Student: The target is single-stranded DNA-binding protein from an unclassified Clostridium: MNEVFIIGKIITEVKFNFILKSKHISVSRFKIMTVYDKQEINITAYDEMADYVYVNIKQGNFVMINGYLKNDGVVLKDIEKKII

The starting antibody Fv, numbered sequentially along each chain: VH: QVQLVESGGGVVQPGRSLRLSCAASGFTFSDFAMHWVRQAPGKGLEWVAVMGPKGTIKDYVDSVKGRFTISRDNSKNTLYLQMNRLRAEDTAVYYCARLFNGVDDDDDDDDDDNEDVWGQGTTVTVSS VL: DIQMTQSPSSLSASVGDRVTITCRASQGIGSYLGWYQQKPGKAPKRLIYAASNLDSGVPSRFSGSGSGTEFTLTISSVQPEDFVTYYCLQYYESKRTFGGGTKVEIK

This is the structural model for those sequences.
């Protein structure tokens, strides 16, 4: 089982790129700060999730995310904006 | 033979519009993000806009937002740049380009298809 | 947006000189940097990708180094055909950014 759940604040701009010669076609990268223990965590999203995040998620948003650990960050599976 | 050919440049007065076209051949156009890059006379290169393979994601340099619209027709292997409310500072050679994409280091250490493809450029002159 | 600061804007060199050109990114871009050469009246030609990888057919006197925010293009022994303009390009994100350019002139 490799699954994480995080509530945090988006603290960087979402950076987006297209990918060539990969099983993925797009990537978004951003950083969150966790609410309770204030850890900074790198988040990577691919394909439809990358596109969604780039269009809809802004620095300063509070989010709940689900994903899995890879290297020193989290690969995003799901994200939900939270109004606090 | 991989090729990009721009057309549609010309001389226009400030406030007018032009539409640039870029015809692609020799590769699967619908697989690639496409870019416009410009170069004012005697100046450096400036990135202008990108459009994703499917035409859903696009972005612009701030100086042209709201005035320029990038689009593509994958059935015609053609990229477009609609330029409205042209200004003197938009005077440049406009290049269509397939630029090297970033590689995610998540998996596979494949060699990317790292070829850049550039057109010859089309000249846009905005003057009274 | 990521800003690329390229220096110097111009330099003079003699044939055989070592030439060094630098780019600084306003934020970390890993190794997602390319170096381009442009001859007058021509489209740019990429020399180096991923900060340090030489493109096919590019002479071995060209080399690139750096990661993160600091990057260097080096020409170990400048040849007559190298007196042209060079640009860096970040491709960390889809909104590309070129450096301001460096014109290499014959002394």
């Amino acid at each position: 089982m490799n699954e994480v759940f995080i509530i945090g604040k988006i603290i960087t701009e979402v950076k987006f790129n297209f990918i060539l010669k990969s099983k993925h076609i797009s990537v978004s990268r951003f950083k969150i700060m966790t609410v309770y223990d204030k850890q900074e965590i790198n988040i990577t999203a691919y394909d439809e999730m990358a596109d969604y995040v780039y269009v809809n998620i802004k620095q300063g948003n509070f989010v709940m995310i689900n994903g899995y650990l890879k290297n020193d960050g989290v690969v995003l599976k799901d994200i939900e904006k939270k109004i606090i | 033979q991989v090729q990009l050919v721009e057309s549609g440049g010309g001389v226009v007065q400030p406030g007018r519009s032009l539409r640039l076209s870029c015809a692609a051949s020799g590769f699967t156009f619908s697989d690639f993000a496409m870019h416009w890059v410009r170069q004012a006379p005697g100046k450096g290169l400036e990135w202008v806009a990108v459009m994703g393979p499917k035409g859903t994601i696009k972005d612009y340099v701030d100086s042209v937002k709201g005035r320029f619209t990038i689009s593509r027709d994958n059935s015609k292997n053609t990229l477009y740049l609609q330029m409205n409310r042209l200004r003197a500072e938009d005077t440049a050679v406009y290049y269509c380009a397939r630029l090297f994409n970033g590689v995610d280091d998540d998996d596979d250490d494949d060699d990317d298809d790292n070829e850049d493809v550039w057109g010859q450029g089309t000249t846009v002159t905005v003057s009274s | 947006d990521i800003q690329m600061t390229q220096s110097p804007s111009s330099l003079s060199a003699s044939v055989g000189d070592r030439v060094t050109i630098t780019c600084r990114a306003s934020q970390g871009i890993g190794s997602y940097l390319g170096w381009y050469q442009q001859k007058p009246g021509k489209a740019p030609k990429r020399l180096i990708y991923a900060a340090s990888n030489l493109d096919s057919g590019v002479p071995s006197r060209f080399s690139g180094s750096g990661s993160g925010t600091e990057f260097t293009l080096t020409i170990s022994s400048v040849q007559p055909e190298d007196f042209v303009t060079y640009y860096c390009l970040q491709y960390y994100e889809s909104k590309r950014t070129f450096g301001g350019g460096t014109k290499v002139e014959i002394k």

Tutor: Every structure and binding outcome here is predicted rather than measured.

Student: Heavy-chain I57F, D59T and N101D would impair recognition. True?

Tutor: True, predicted recognition falls. In CDR-H2, Ile57 lies against the target's Phe16, Phe18, Asp51 and Tyr54, and Asp59 hydrogen-bonds to that tyrosine; CDR-H3's Asn101 touches target Phe18. The variant has no reliable pose, so the cause is unclear.

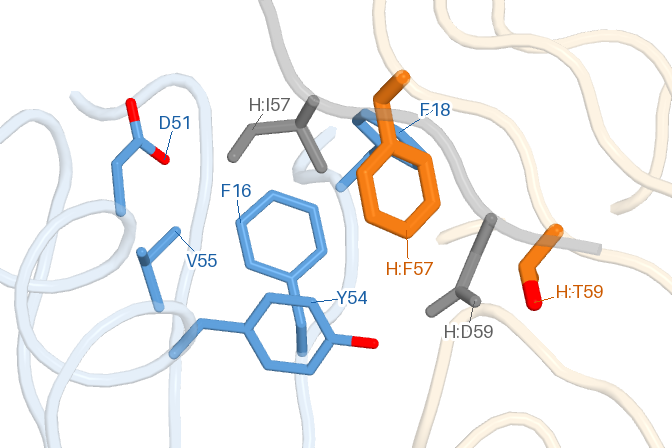
Heavy-chain I57F and D59T, with old side chains gray, new ones orange, and target Phe16, Phe18 and Tyr54 blue. Here and below, any dashes link polar atoms that lie close in one sampled model; a bond that most other predictions lack is treated as absent in the text.

Student: Should I prioritize heavy-chain V103I with light-chain E93I?

Tutor: Yes, predicted binding rises, and this becomes the parent sequence. CDR-L3 position 93 trades a salt bridge with target Lys15 for packing, perhaps along the lysine's hydrocarbon stem. Position 103 makes no lasting contact either way, though its contribution can't be excluded.

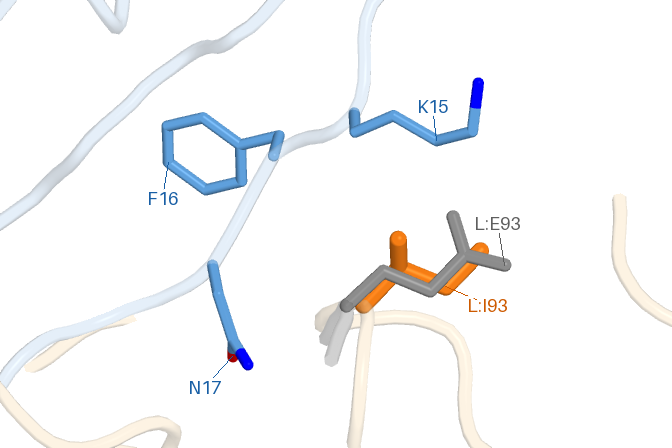
Light-chain E93I beside target Lys15, Phe16 and Asn17.

Student: How would you describe the impact of light-chain Y92R and S94F?

Tutor: Strongly negative, the predictions say. Replacing Tyr92, which rests against target Lys15, with arginine brings positive charges together. Phe94 reaches target Tyr54 but loses serine's backbone hydrogen bond with target Phe16. Repulsion and crowding may both contribute.

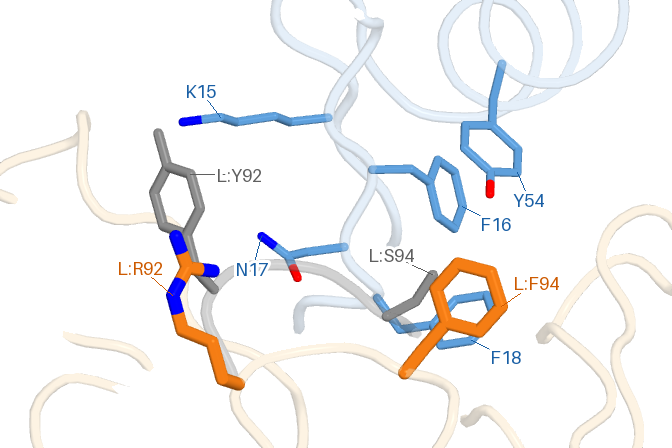
Light-chain Y92R and S94F near target Lys15, Phe16 and Tyr54.

Student: Are heavy-chain D59R and light-chain S94E likely to hurt?

Tutor: Yes, they are predicted to hurt. Arg59 keeps the hydrogen bond to target Tyr54, Glu94 adds another, and both press against its ring. The extra contacts don't explain the decline.

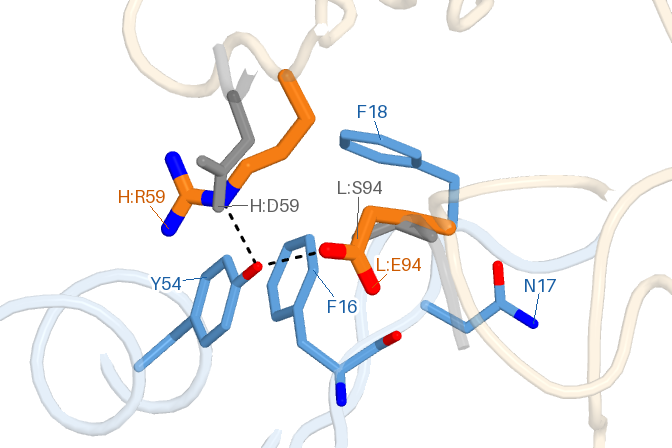
Heavy-chain D59R and light-chain S94E near target Phe18 and Tyr54.

Student: Heavy-chain D104Y with light-chain I93V would impair recognition. True?

Tutor: Not true; predicted recognition holds about steady, and the parent sequence stays. In CDR-H3, Asp104 only grazes target Ile19, whereas tyrosine settles against it and target Arg29. Val93, branched like isoleucine, preserves the packing on target Lys15.

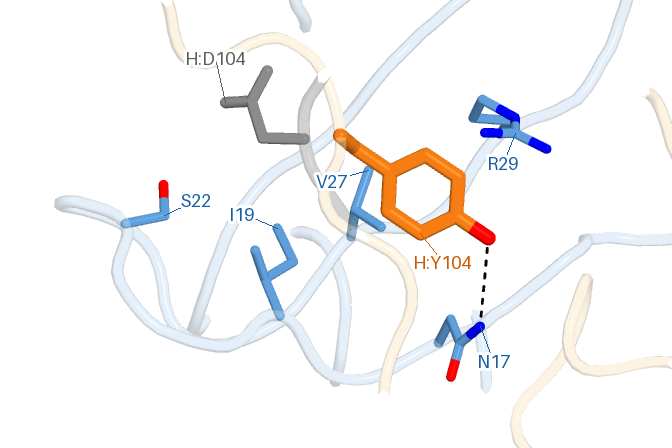
Heavy-chain D104Y near target Ile19 and Arg29.

Student: Should I prioritize heavy-chain D110S with light-chain Y92D and S94T?

Tutor: Yes, predicted binding improves, and all three join the parent sequence. Asp92 adds a salt bridge to target Lys15 while keeping its backbone bond to target Asn17. Thr94 retains serine's contacts with target Phe16 and Phe18, and position 110 has no stable contact before or after. Charge pairing is a plausible cause, but this round doesn't isolate it.

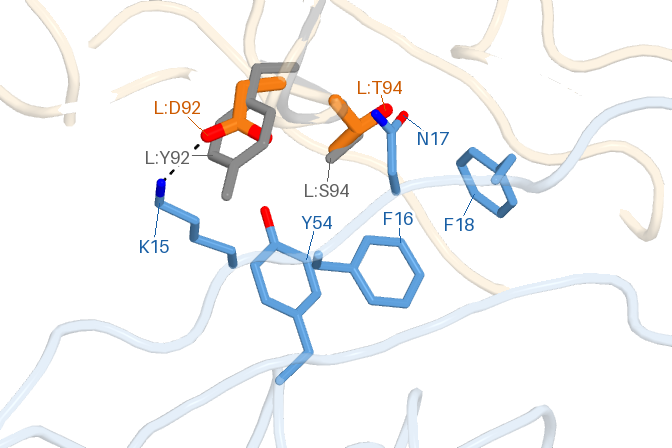
Light-chain Y92D and S94T near target Lys15, Phe16 and Phe18.

Student: What is the impact of heavy-chain D104Y with light-chain D92S and I93L?

Tutor: Very negative, in the predictions. Ser92 gives up both packing and the salt bridge with target Lys15, which probably matters. Leu93 still touches that lysine, and Tyr104 gains contact with target Val27 and Arg29.

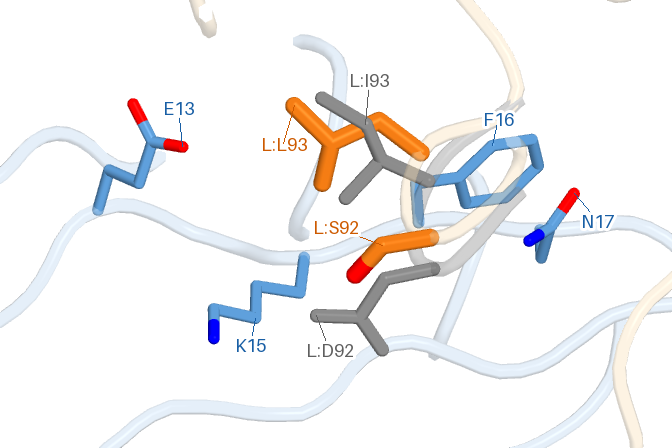
Light-chain D92S and I93L beside target Lys15 and Asn17.

Student: Would heavy-chain I57Q and light-chain R96Q hurt the interaction?

Tutor: Yes, predicted binding drops sharply. Polar Gln57 hydrogen-bonds to target Asp51 but leaves target Tyr54, and may suit this aromatic patch poorly. In CDR-L3, Gln96 loses arginine's hydrogen bond to target Asn17. Either could be responsible.

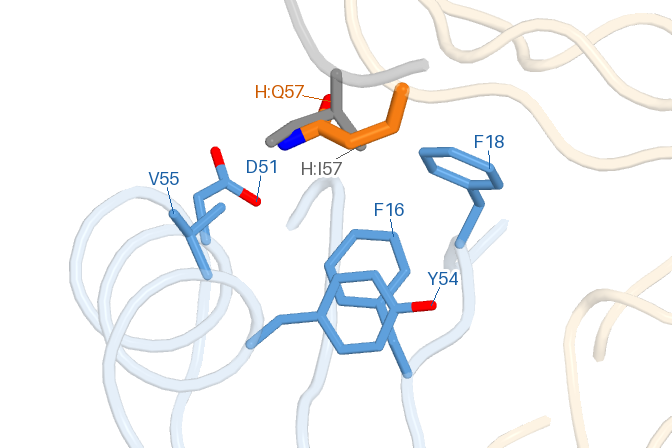
Heavy-chain I57Q among target Phe16, Phe18, Asp51 and Tyr54.

Student: Heavy-chain D106E and N114I with light-chain I29T would impair recognition. True?

Tutor: Not true; computed recognition is about level, so none is kept. In CDR-H3, Ile114 rests on target Leu20, which asparagine only skims, and Glu106 brushes target Asn71. CDR-L1 position 29 stays uninvolved. Heavy-chain Asp113 leaves target Lys21, possibly offsetting any gain.

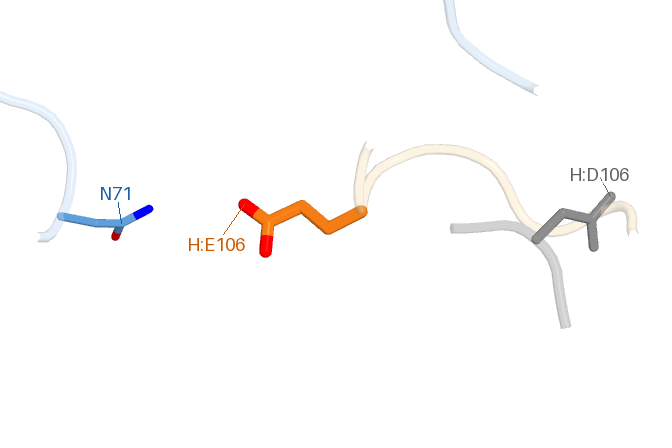
Heavy-chain D106E near target Asn71, with the old binder overlaid on the new pose.

Student: Should I prioritize heavy-chain D111S with light-chain D92E and T94I?

Tutor: No, predicted binding falls steeply. Ser111 loses CDR-H3's salt bridge to target Lys21. Glu92 keeps aspartate's contacts, while the larger Ile94 extends to target Asn17 and Tyr54. I suspect the lost charge pair or the bulk at 94.

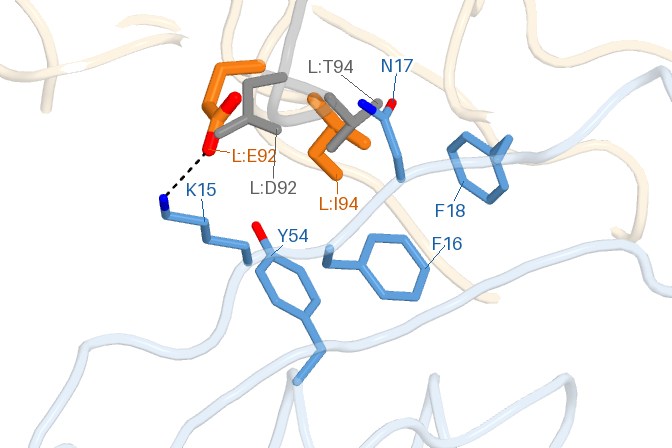
Light-chain D92E and T94I near target Lys15, Asn17 and Tyr54.

Student: How would you describe the impact of heavy-chain D104Y with light-chain T94H and R96D?

Tutor: Negative, as modelled. His94 adds hydrogen bonds to the target's Phe16 backbone and Tyr54, but Asp96 loses the bond to target Asn17. Tyr104 finds no lasting partner. Both rounds replacing Arg96 fare worse, suggesting its bond is useful.

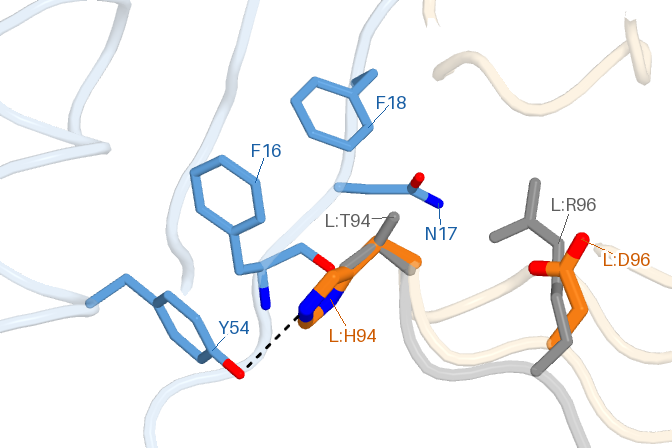
Light-chain T94H and R96D near target Phe16, Asn17 and Tyr54.

Student: Are heavy-chain N101W with light-chain Q27E and I93D likely to hurt?

Tutor: Yes, predicted binding weakens. Trp101 lies against target Phe18, Ile19 and Leu20, which asparagine only grazes, and CDR-L1's Glu27 gains a salt bridge to target Lys15. Asp93 abandons that lysine for the target's Phe16 backbone, so lost packing may outweigh the additions.

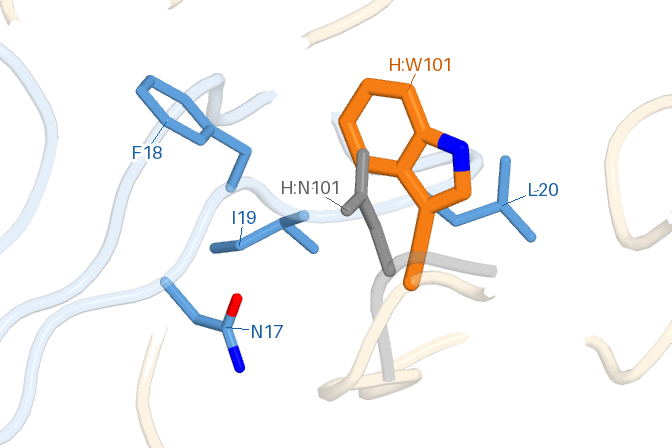
Heavy-chain N101W beside target Phe18, Ile19 and Leu20.

Student: Heavy-chain D59Y and D104W would impair recognition. True?

Tutor: True, predicted recognition suffers badly. Tyr59 replaces the hydrogen bond to target Tyr54 with packing, and heavy-chain Ile57 loses touch with that ring. Trp104 hardly reaches target Tyr46. The disturbance around Tyr54 seems the likelier cause.

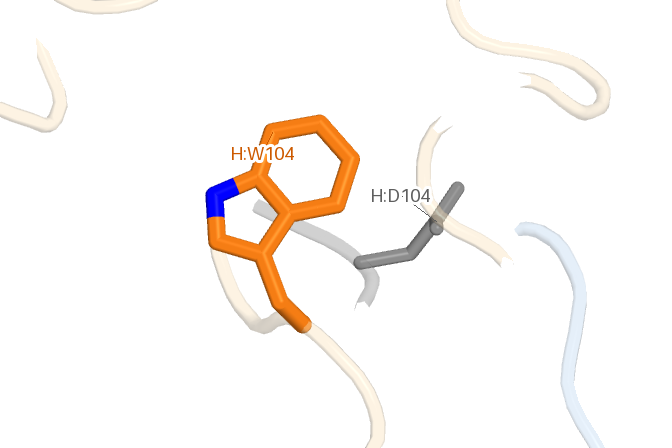
Heavy-chain D104W, with the old binder overlaid on the new pose and no target residue close enough to draw.

Student: Should I prioritize heavy-chain N101L with light-chain D92W and T94S?

Tutor: No, predicted binding falls. Trp92 exchanges the salt bridge with target Lys15 for packing on target Arg29, probably a poor trade. Leu101 loses asparagine's faint contacts, while Ser94 keeps threonine's.

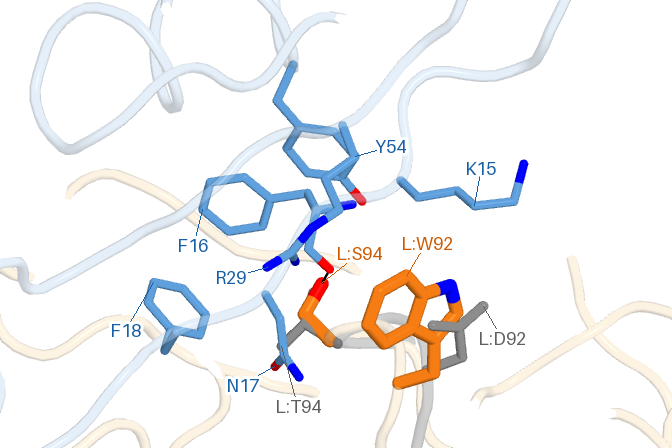
Light-chain D92W and T94S near target Lys15, Phe16 and Arg29.

Student: What impact do heavy-chain I57L, D59L and D113E have?

Tutor: A large negative one is predicted. Leu57 keeps the target's two phenylalanines but loses its Asp51 and Tyr54, so shape may matter as well as hydrophobicity. Leu59 touches that tyrosine but cannot hydrogen-bond to it, and Glu113 drops aspartate's contact with target Lys21.

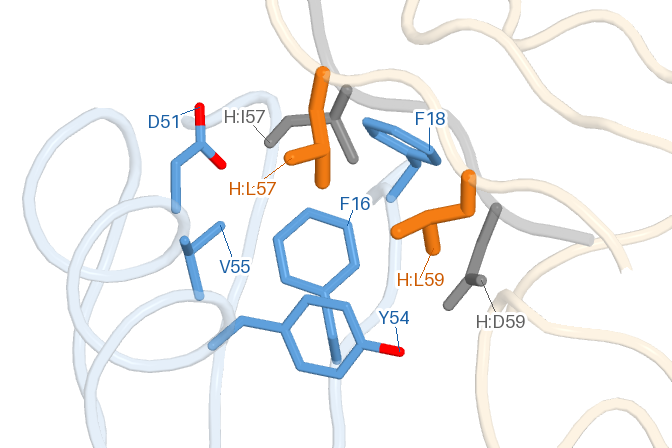
Heavy-chain I57L and D59L near target Phe16, Phe18, Asp51 and Tyr54.

Student: Would heavy-chain G102D, D104E and D107M hurt the interaction?

Tutor: No, they are predicted to help, and these CDR-H3 edits enter the parent sequence. Where Asp104 has no stable contact, the longer glutamate meets target Ile19 and Tyr46 and hydrogen-bonds to the tyrosine. Asp102 makes no lasting contact, and Met107 just brushes target Lys21. Glutamate's reach is a likely explanation, though it isn't tested alone.

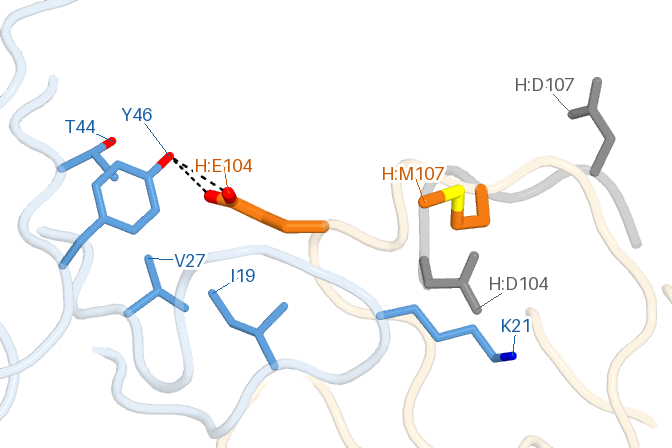
Heavy-chain D104E and D107M near target Ile19, Lys21 and Tyr46, with the old binder overlaid on the new pose.

Student: Light-chain D92Y and I93E would impair recognition. True?

Tutor: True, predicted recognition falls a long way. Restoring these starting residues removes position 92's salt bridge and position 93's packing with target Lys15, and Glu93 doesn't recover its original salt bridge. Heavy-chain Asn101 and Glu104 also lose their hydrogen bonds to target Asn17 and Tyr46, suggesting the effect spreads across the interface.

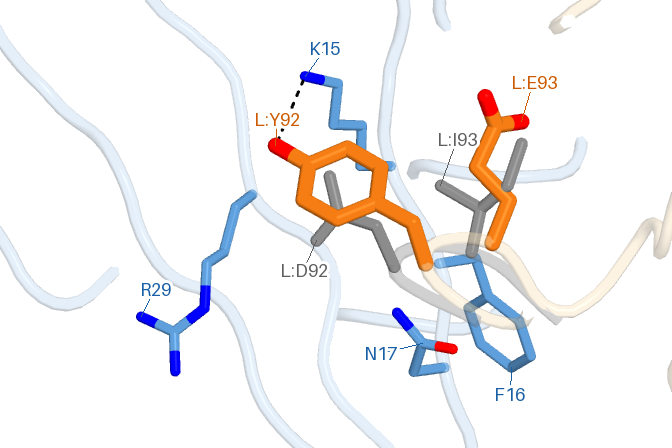
Light-chain D92Y and I93E near target Lys15, Phe16 and Asn17.

Student: Which design is best overall?

Tutor: The one carrying heavy-chain G102D, V103I, D104E, D107M and D110S with light-chain Y92D, E93I and S94T. It has a confidently modelled interface and is predicted to bind far better than the start: VH: QVQLVESGGGVVQPGRSLRLSCAASGFTFSDFAMHWVRQAPGKGLEWVAVMGPKGTIKDYVDSVKGRFTISRDNSKNTLYLQMNRLRAEDTAVYYCARLFNDIEDDMDDSDDDNEDVWGQGTTVTVSS VL: DIQMTQSPSSLSASVGDRVTITCRASQGIGSYLGWYQQKPGKAPKRLIYAASNLDSGVPSRFSGSGSGTEFTLTISSVQPEDFVTYYCLQYDITKRTFGGGTKVEIK

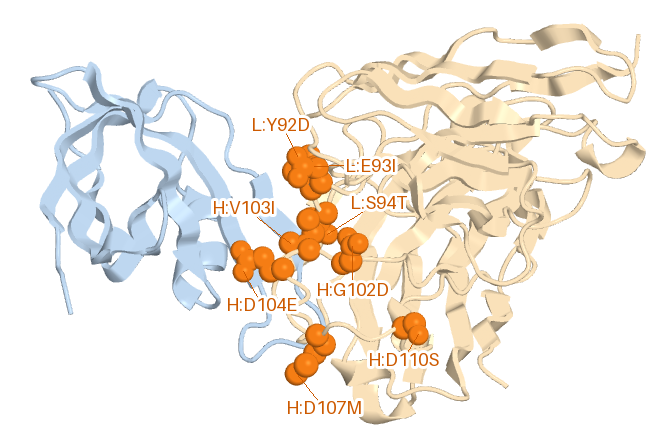
The final complex, with the target pale blue, the binder pale orange and the changed side chains as orange spheres.

Student: What does this target want from a binder?

Tutor: The predictions favor a close fit along its stretch from Lys15 to Phe18. On the light chain, that means aspartate at 92 and a branched hydrophobic residue, isoleucine or perhaps valine, at 93, both engaging target Lys15. Position 94 suits a small threonine or serine, with its backbone bonded to target Phe16. Arg96 appears worth keeping.

On the heavy chain, they favor Ile57 against the target's Phe16, Phe18 and Tyr54, with Asp59 hydrogen-bonding to that tyrosine. CDR-H3 contributes polar partners: Asn101 for target Asn17, Glu104 for target Tyr46 and Asp111 for target Lys21.

The predictions argue against positive or neutral residues at light-chain 92, acids at 93, larger side chains at 94, and replacing heavy-chain Ile57 or Asp59. Aromatics at heavy-chain 104 show no benefit. Because every round combines edits, each preference is an inference, and added contacts alone often fail to improve predicted binding.